The surface this binder covers is one side of a small bacterial protein, translation initiation factor IF-1. Strand residues provide a mostly greasy centre, and the loops around it add acidic residues at one edge and a proline- and tyrosine-rich patch at another. The binder is an 86-residue helical minibinder that lays two of its helices, the third and fourth, across this surface. All structures here are computed models, and whether a mutation helps, hurts or does nothing is likewise judged by computation, not measured at the bench.

Target sequence, IF-1: MSRDDLIQLDGTVVEVLTDGNFKVETDTGQALLARLAGKLRKFRIRVILGDRVTVGVSPYDPSHGLILHRHREDNRGPAGPPPRRGNRR

Starting binder sequence: SDEVMAEIKRFAARGGATDAEFKAFLARIRRLLAGMSKREIHEALIRMHRFLRRKIRRAKDPKKRRFYRRVRQESFVEFMQAMAAQ

In silico complex, binder last:
């Protein structure tokens, strides 16, 4: 099944689970159990609590999804780079 | 049930809709889905996806293509919510 057959939903990571699983709440309130797509794992993209993501959902298994993309953080404004970095756990 | 697919096909045939018309359409879909079993909802979800995927792939007018994508996207959410409520 190609990614063209997945319905893409934007959402927020609300829980980081074991074994590479995530709980994502879509912007429309749907809760999904999701895993990173192989491409993101291959490129060592890390997803943490609070990240904005796009999840692909198959109509054949709509309670689960693949995290297809991690959105960039919101623009921090025109002030340039932040002076300190937040902790990531 | 065939009623939810008939409604989706009728709405898609419009080729466009206002936000108010979308809200009314989604309310009708939600009512129809509430009367269906989880299995029936899932089967209809698959049919809806296949129908609208074909419309999206065949649309030559970008405005109609965006409309069909929106119908699929918002209907899919209604189907997911209806299955979760069962």
């Amino acid at each position: 099944m190609s990614r063209d057959d997945l319905i893409q939903l934007d959402g927020t990571v609300v829980e980081v689970l074991t074994d590479g699983n995530f709980k994502v709440e879509t912007d429309t309130g749907q809760a999904l159990l999701a895993r990173l797509a192989g491409k993101l794992r291959k490129f060592r993209i890390r997803v943490i609590l609070g990240d904005r993501v796009t999840v692909g959902v198959s109509p054949y298994d709509p309670s689960h999804g693949l995290i297809l993309h991690r959105h960039r953080e919101d623009n921090r404004g025109p002030a340039g780079p932040p002076p300190r970095r937040g902790n990531r756990r | 049930s065939d009623e939810v697919m008939a409604e989706i096909k009728r709405f898609a045939a419009r080729g466009g809709a206002t936000d108010a018309e979308f809200k009314a359409f989604l309310a009708r879909i939600r009512r129809l889905l509430a009367g269906m079993s989880k299995r029936e909802i899932h089967e209809a979800l698959i049919r809806m996806h296949r129908f609208l995927r074909r419309k999206i792939r065949r649309a030559k007018d970008p405005k109609k293509r965006r409309f069909y994508r929106r119908v699929r996207q918002e209907s899919f959410v209604e189907f997911m919510q209806a299955m979760a409520a069962q």

On the target, the greasy centre includes I7, L9, L32 and V57, with the polar Q8 and Q30 among them. The acidic edge is D4 and D5, and the loop patch is P59, Y60 and P62. In the starting model, binder helix 3 faces the loop patch and the acidic edge: H42 hydrogen-bonds to the backbone of P59, L45 and I46 pack on P59, R50 bonds to Y60, and R53 and R57 form salt bridges with D5. Binder helix 4 covers the centre: F76 sits on I7, V57 and P59, M80 on L9 and Q30, and Q73 hydrogen-bonds to the backbone of Q8. This design is the first baseline. Each candidate below changes the current baseline, which is replaced only when a candidate is predicted to do better.

## Candidate 1: H42V and L45F

Applied to the baseline, H42V with L45F strongly disfavors binding, according to the prediction. Both positions are on helix 3 against the target's P59: H42 through a hydrogen bond to its backbone, L45 through greasy packing. Valine cannot make a side-chain hydrogen bond, and phenylalanine is bulkier than leucine, so a lost bond, a crowded contact or both may be to blame. The model finds no placement it trusts for this variant, so its new contacts cannot be read. The baseline stays as it was.

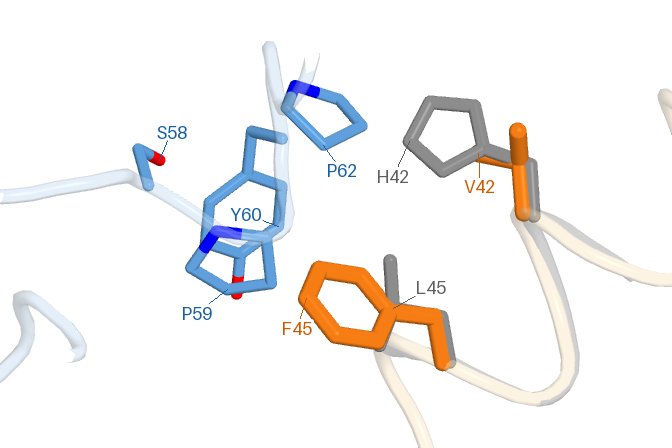
H42V and L45F, with the variant laid onto the earlier design's pose: old side chains in gray, new ones in orange, and target residues S58, P59, Y60 and P62 in blue. Throughout, dashed lines are the polar contacts of just the one model drawn; some don't hold up in repeat predictions, and the text doesn't count them.

## Candidate 2: H42Y and Q81T

H42Y together with Q81T is expected to weaken binding. On helix 3, Y42 only grazes the target's P59 and Y60, and the hydrogen bond H42 made to the P59 backbone is gone. On helix 4, Q81 was a marginal neighbor of T28 and Q30, and T81 keeps only a light touch on T28. M80 also loses L9, and M83 loses P62. The likeliest reading is that tyrosine's ring does not make up for the lost bond, though Q81T could contribute. The baseline is unchanged.

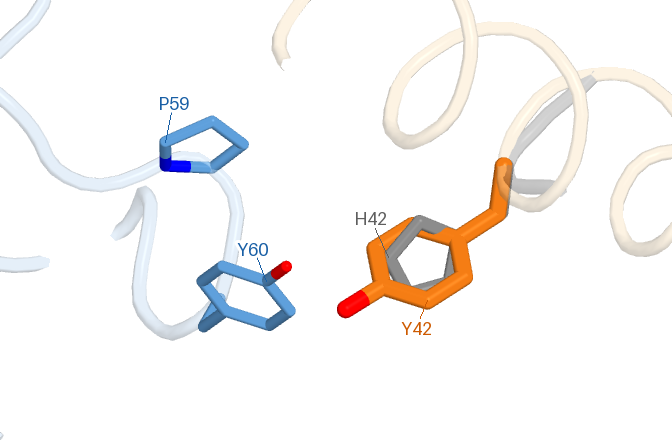
H42Y near target residues P59 and Y60, with the old binder laid onto the new pose.

## Candidate 3: I41L and R53L

The predicted grip of the I41L and R53L variant on the target neither tightens nor loosens. I41, on helix 3, has no steady contact with the target, and neither does L41. R53 is a different matter: it packs on D5 and forms a salt bridge with it, while L53 has no charge and rests only lightly near D4 and D5. Losing a salt bridge without a penalty is surprising at first. One possible reason is that the binder's R57 also pairs with D5, so the acidic edge is not left without a positive partner. The baseline stays.

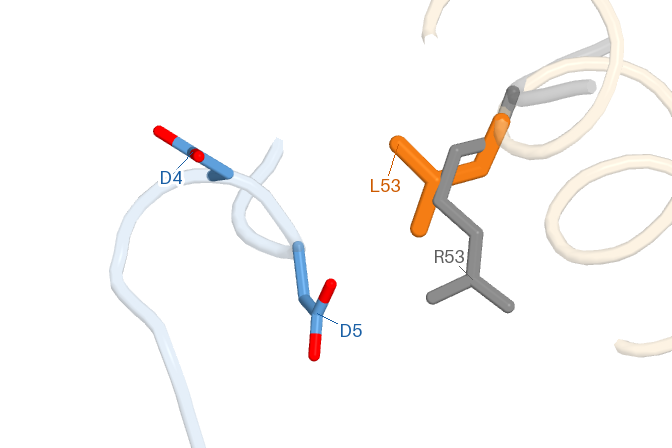
R53L beside target residues D4 and D5.

## Candidate 4: R53M and F76R

Applied to the baseline, R53M with F76R is predicted to disfavor binding strongly. R53 faces the acidic D5, while F76, on helix 4, packs on the target's I7, V57 and P59. F76R puts a positive charge where a greasy ring was, which suits those nonpolar neighbors poorly and is a plausible cause of the drop. R53M also removes a charge from the acidic edge, and the pair does not separate the two effects. No trustworthy pose emerges, so the new contacts remain unknown. The baseline is kept.

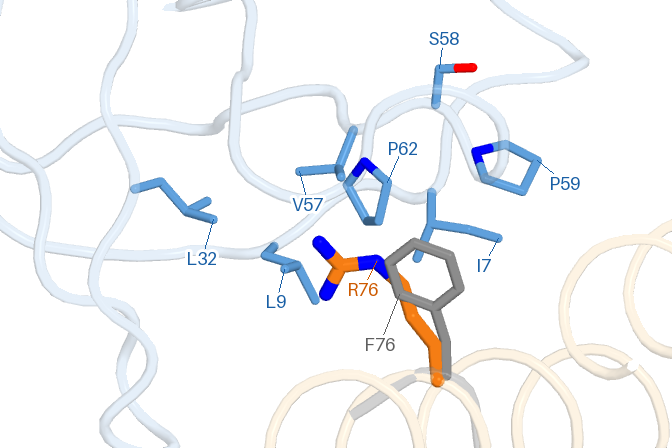
F76R among target residues I7, L9, L32, V57, S58, P59 and P62, with the variant laid onto the earlier design's pose.

## Candidate 5: L45F and F76L

L45F combined with F76L is expected to weaken binding by a large margin. The two mutations nearly swap side chains between helices: the ring moves to position 45, over P59, and the smaller leucine takes position 76, over I7, V57 and P59. Everything stays greasy, so polarity is not the issue. Size and shape may be, since leucine is smaller than phenylalanine and has no aromatic ring to spread over the target's centre. The model again offers no dependable pose, and either mutation could be responsible. The baseline does not move.

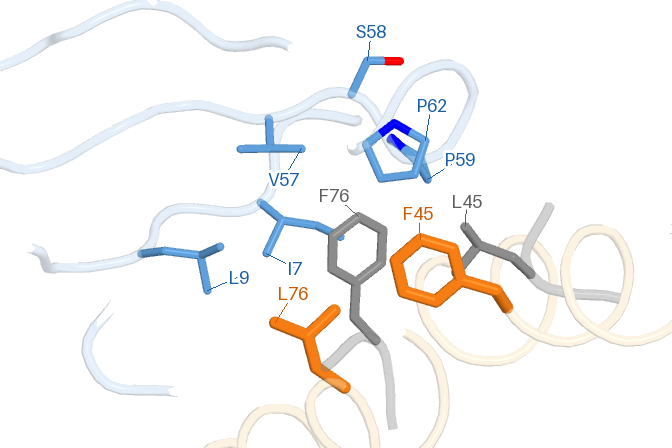
L45F and F76L near target residues I7, L9, V57, S58, P59 and P62.

## Candidate 6: R53L

The grip of the R53L variant on the target neither tightens nor loosens, by the model's estimate. This is the helix 3 mutation from candidate 3, now alone. The salt bridge and packing with the target's D5 give way to a light touch on D4 and D5, and M80, on helix 4, loses its contact with L9. The prediction still holds level, so the arginine at 53 seems dispensable here, perhaps because R57 can still serve the acidic edge. With no gain, the baseline keeps R53.

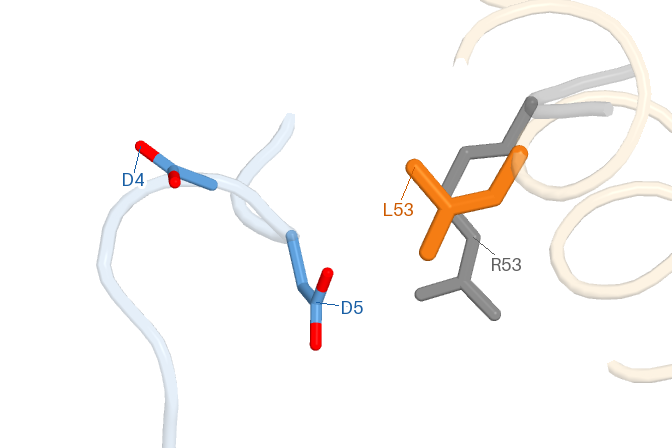
R53L alone, beside target residues D4 and D5.

## Candidate 7: H42E, F76Y and M80K

Applied to the baseline, the trio H42E, F76Y and M80K strongly disfavors binding in the prediction. H42 bonds to the P59 backbone, F76 covers I7, V57 and P59, and M80 packs on L9 and Q30. The replacements bring a negative charge, a hydroxyl group and a positive charge to those three places. Added polarity and charge over a largely nonpolar surface is a reasonable explanation, but the three effects cannot be told apart, and no reliable pose shows where the new side chains go. The baseline stands.

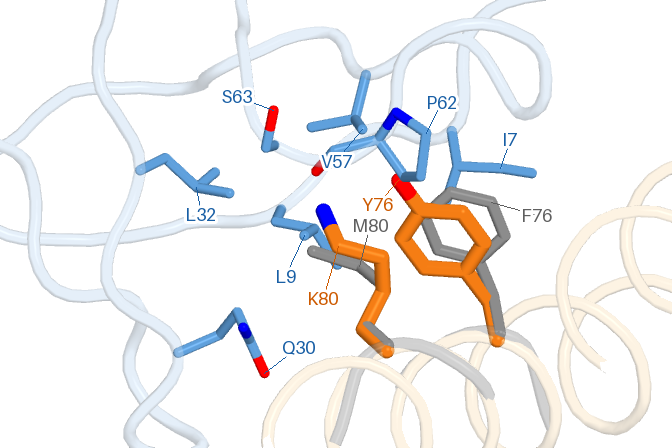
F76Y and M80K near target residues I7, L9, Q30, L32, V57, P62 and S63, with the variant laid onto the earlier design's pose.

## Candidate 8: H42K

H42K is expected to weaken binding. As a single mutation, it tests position 42 directly. H42's hydrogen bond to the backbone of the target's P59 disappears, and K42 finds no steady contact of its own. On helix 4, F76 picks up P62 while M80 lets go of L9. The lost bond probably matters most: lysine is polar too, but in this model it does not replace what histidine was doing. H42 stays in the baseline.

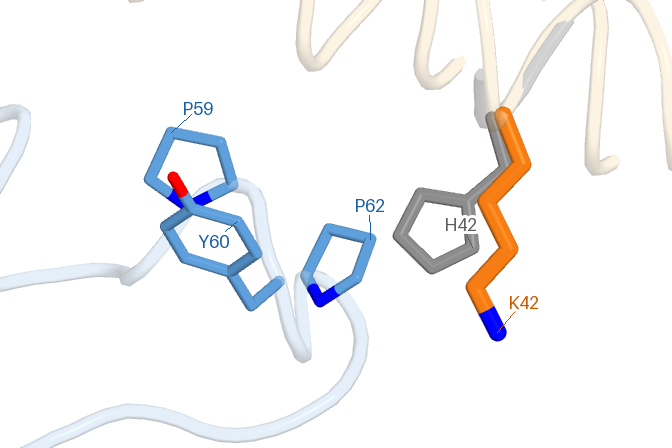
H42K near target residues P59, Y60 and P62.

## Candidate 9: L45F and R72I

The predicted grip of the L45F and R72I variant on the target loosens. This time the pose can be read. F45 reaches both I7 and P59, and I72, on helix 4, still packs on I7 as R72 did. There are other gains: H49 meets I7, Q73 meets L9, and R53 hydrogen-bonds to the D4 backbone. But F76 loses I7 and P59, and M80 loses L9. Perhaps the bulky F45 takes over surface that F76 had been covering. R72I is not tested apart from it, so this remains a guess. The baseline is unchanged.

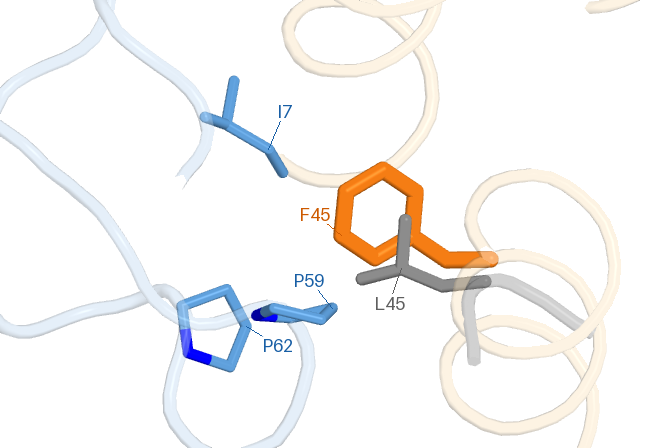
L45F near target residues I7, P59 and P62.

## Candidate 10: L45A and A84Q

Applied to the baseline, L45A with A84Q favors binding, the model predicts. At position 45 the side chain shrinks, and A45 only brushes the P59 that L45 packed on. Near the end of helix 4, A84 was at the margin of Q30, and the longer Q84 packs against it. Q73 also gains I7, and F76 gains P62. A polar glutamine beside the target's polar Q30 is a sensible match, but whether the benefit comes from there, from the smaller residue at 45 or from both is not resolved. Both mutations are carried forward into a new baseline.

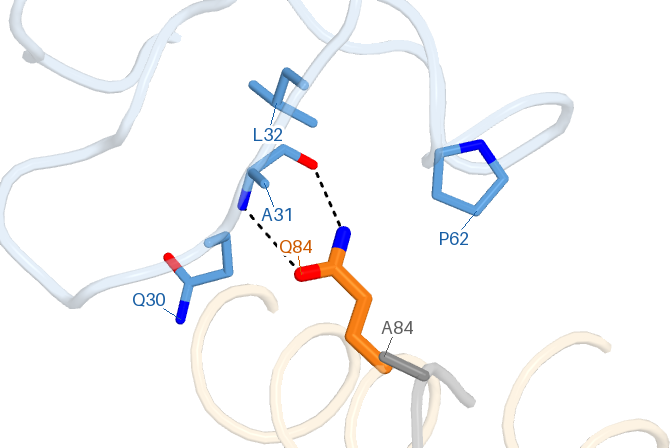
A84Q near target residues Q30, A31, L32 and P62.

## Candidate 11: R53L, F76W and Q84M

The trio R53L, F76W and Q84M is expected to leave binding as is. L53 packs on D4 and D5 without the salt bridge to D5. W76 keeps all of F76's contacts, I7, V57, P59 and P62, and adds L9. M84 merely skims Q30, where Q84 packed. Elsewhere, M80 loses L9, and Q81 loses a hydrogen bond to the T28 backbone. The larger aromatic ring seems tolerated in the greasy centre, though gains and losses may be cancelling out. The baseline keeps R53, F76 and Q84.

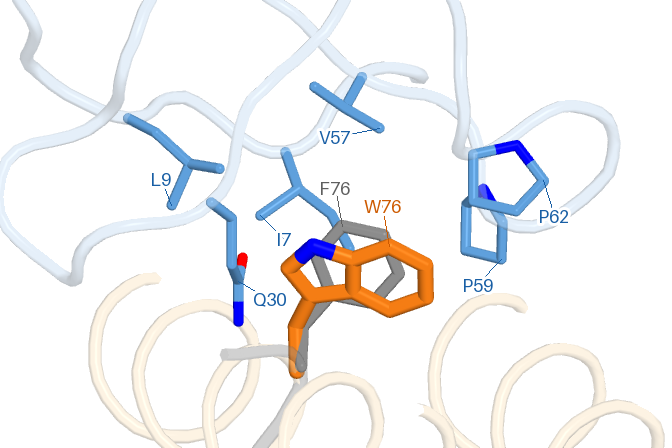
F76W among target residues I7, L9, Q30, V57, P59 and P62.

## Candidate 12: L26G

The grip of the L26G variant on the target tightens, in the model's view. Position 26 is on helix 2, away from the interface, and neither leucine nor glycine there has a steady target contact. F76 gains L9, while Q81 loses its hydrogen bond to the T28 backbone. These small shifts do not explain the improvement. Glycine also tends to make a helix more flexible, so the effect on the binder's own fold deserves a check. L26G joins the baseline.

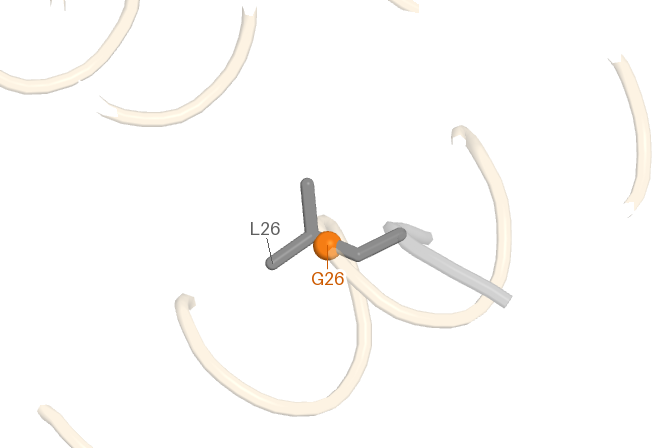
L26G on helix 2, where no target residue is close enough to be drawn.

## Candidate 13: R50W, R53L and M80L

Applied to the baseline, R50W, R53L and M80L together favor binding, as predicted. W50 keeps the hydrogen bond to Y60 that R50 made and adds packing on it. L53 still packs on D4 but gives up the salt bridge to D5. L80 stays on Q30, leaves L9 and L32, and gains P62. Around them, I56 reaches D4 and R72 forms a salt bridge with it, while H49 loses D5, V77 loses T28 and Q84 loses Q30. Aromatic tryptophan against aromatic tyrosine is an attractive explanation, but the three mutations are not separated. All three enter the baseline.

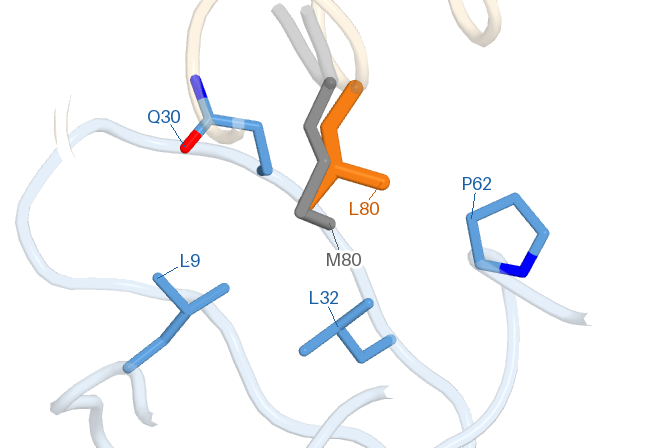
M80L near target residues L9, Q30, L32 and P62.

## Candidate 14: Q81E

Q81E is expected to leave binding as is. On helix 4, Q81 both hydrogen-bonds to and packs on the target's Q30. E81 keeps the bond and loses the packing. Glutamate is about the same size as glutamine and can also hydrogen-bond, which probably explains why the added negative charge makes little difference. Q81 remains in the baseline.

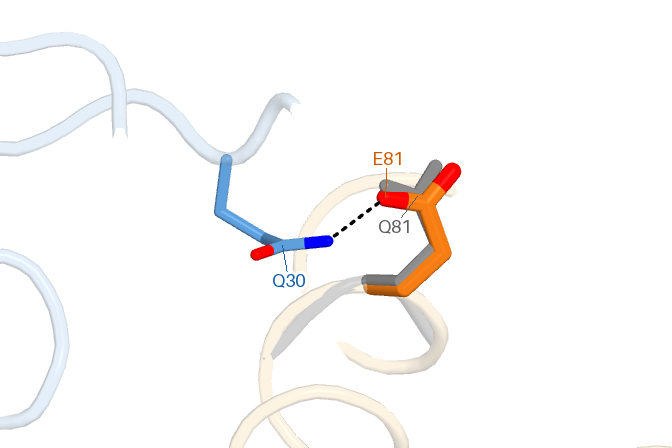
Q81E beside target residue Q30.

## Candidate 15: L80I

The grip of the L80I variant neither tightens nor loosens, the prediction says. Leucine and isoleucine are equally greasy and the same size, differing only in where they branch. I80 still packs on Q30 but exchanges P62 for L32, one nonpolar neighbor for another, which fits the level result. L80 stays.

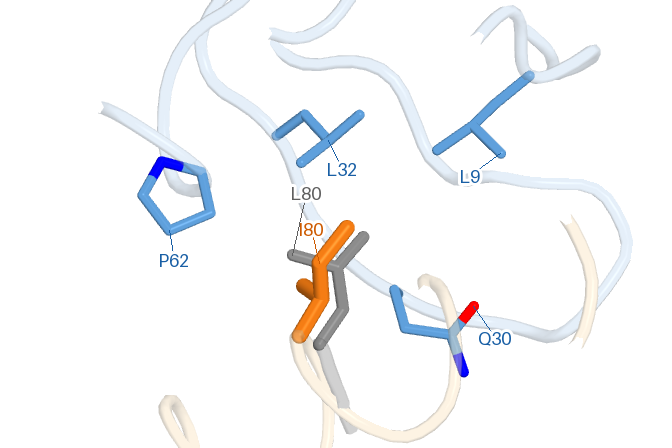
L80I near target residues L9, Q30, L32 and P62.

## Candidate 16: Q73E, F76Y and Q81N

Applied to the baseline, the trio Q73E, F76Y and Q81N strongly disfavors binding, by prediction. E73 still packs on Q8 and L9 but loses Q73's hydrogen bond to the Q8 backbone. Y76 keeps I7, V57 and P59 but loses L9 and P62. N81 holds on to both its bond and its packing with Q30, so it looks the least suspect. The lost bond at 73 and the added hydroxyl at 76 are the likelier causes, with no way to divide the blame. The baseline is retained.

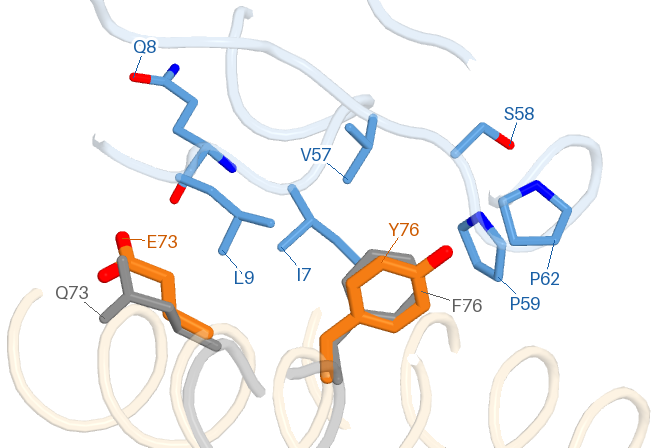
Q73E and F76Y near target residues I7, Q8, L9, V57, S58, P59 and P62.

## The final design

The best design is therefore the baseline set by candidate 13, which carries L26G, L45A, R50W, R53L, M80L and A84Q. It is predicted to bind far better than the starting design, and the model is confident in its interface.

Final binder sequence: SDEVMAEIKRFAARGGATDAEFKAFGARIRRLLAGMSKREIHEAAIRMHWFLLRKIRRAKDPKKRRFYRRVRQESFVEFLQAMQAQ

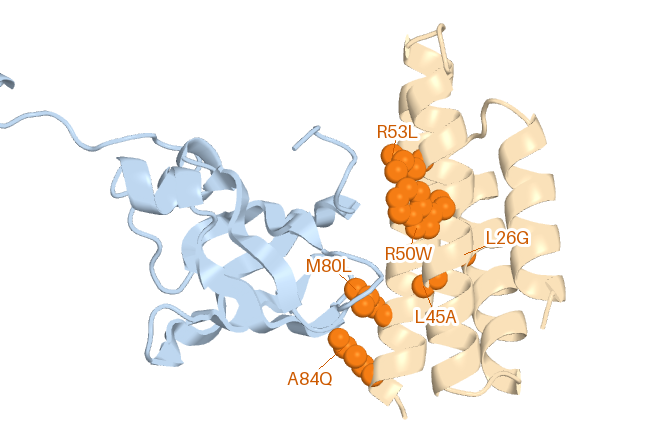
The whole final complex, with the target in pale blue, the binder in pale orange, and the side chains that differ from the start shown as orange spheres.

## What this target wants from a binder

The predictions favor a large, nonpolar aromatic side chain at position 76, over the target's I7, L9, V57, P59 and P62. Tryptophan is tolerated in company, while every variant with arginine, leucine or tyrosine there does much worse, though always alongside other mutations. Position 80, next to it, accepts leucine or isoleucine; lysine appears only in a failing trio.

At the loop patch, histidine at 42 is the choice to keep. Its hydrogen bond to the P59 backbone persists in the final model, H42K alone is predicted to weaken binding, and valine, tyrosine and glutamate appear only in losing combinations. Position 45 seems to prefer a small residue to phenylalanine, and tryptophan at 50 suits Y60, but neither is tested alone.

At the acidic edge, charge helps in some places more than others. Position 53 can give up its arginine, while in the final model R57 pairs with D5, and R69 and R72 with D4. Replacing R72 with isoleucine appears only in a losing pair, so keeping it is the cautious choice.

Along the polar strip, glutamine at 73 bonds to the Q8 backbone, and its change to glutamate appears only in a trio that fails badly. Glutamine or glutamate serves at 81, facing Q30, and glutamine at 84 reaches the A31 backbone in the final model. What to avoid, above all, is charge or added polarity over the greasy centre, and bulk at position 45.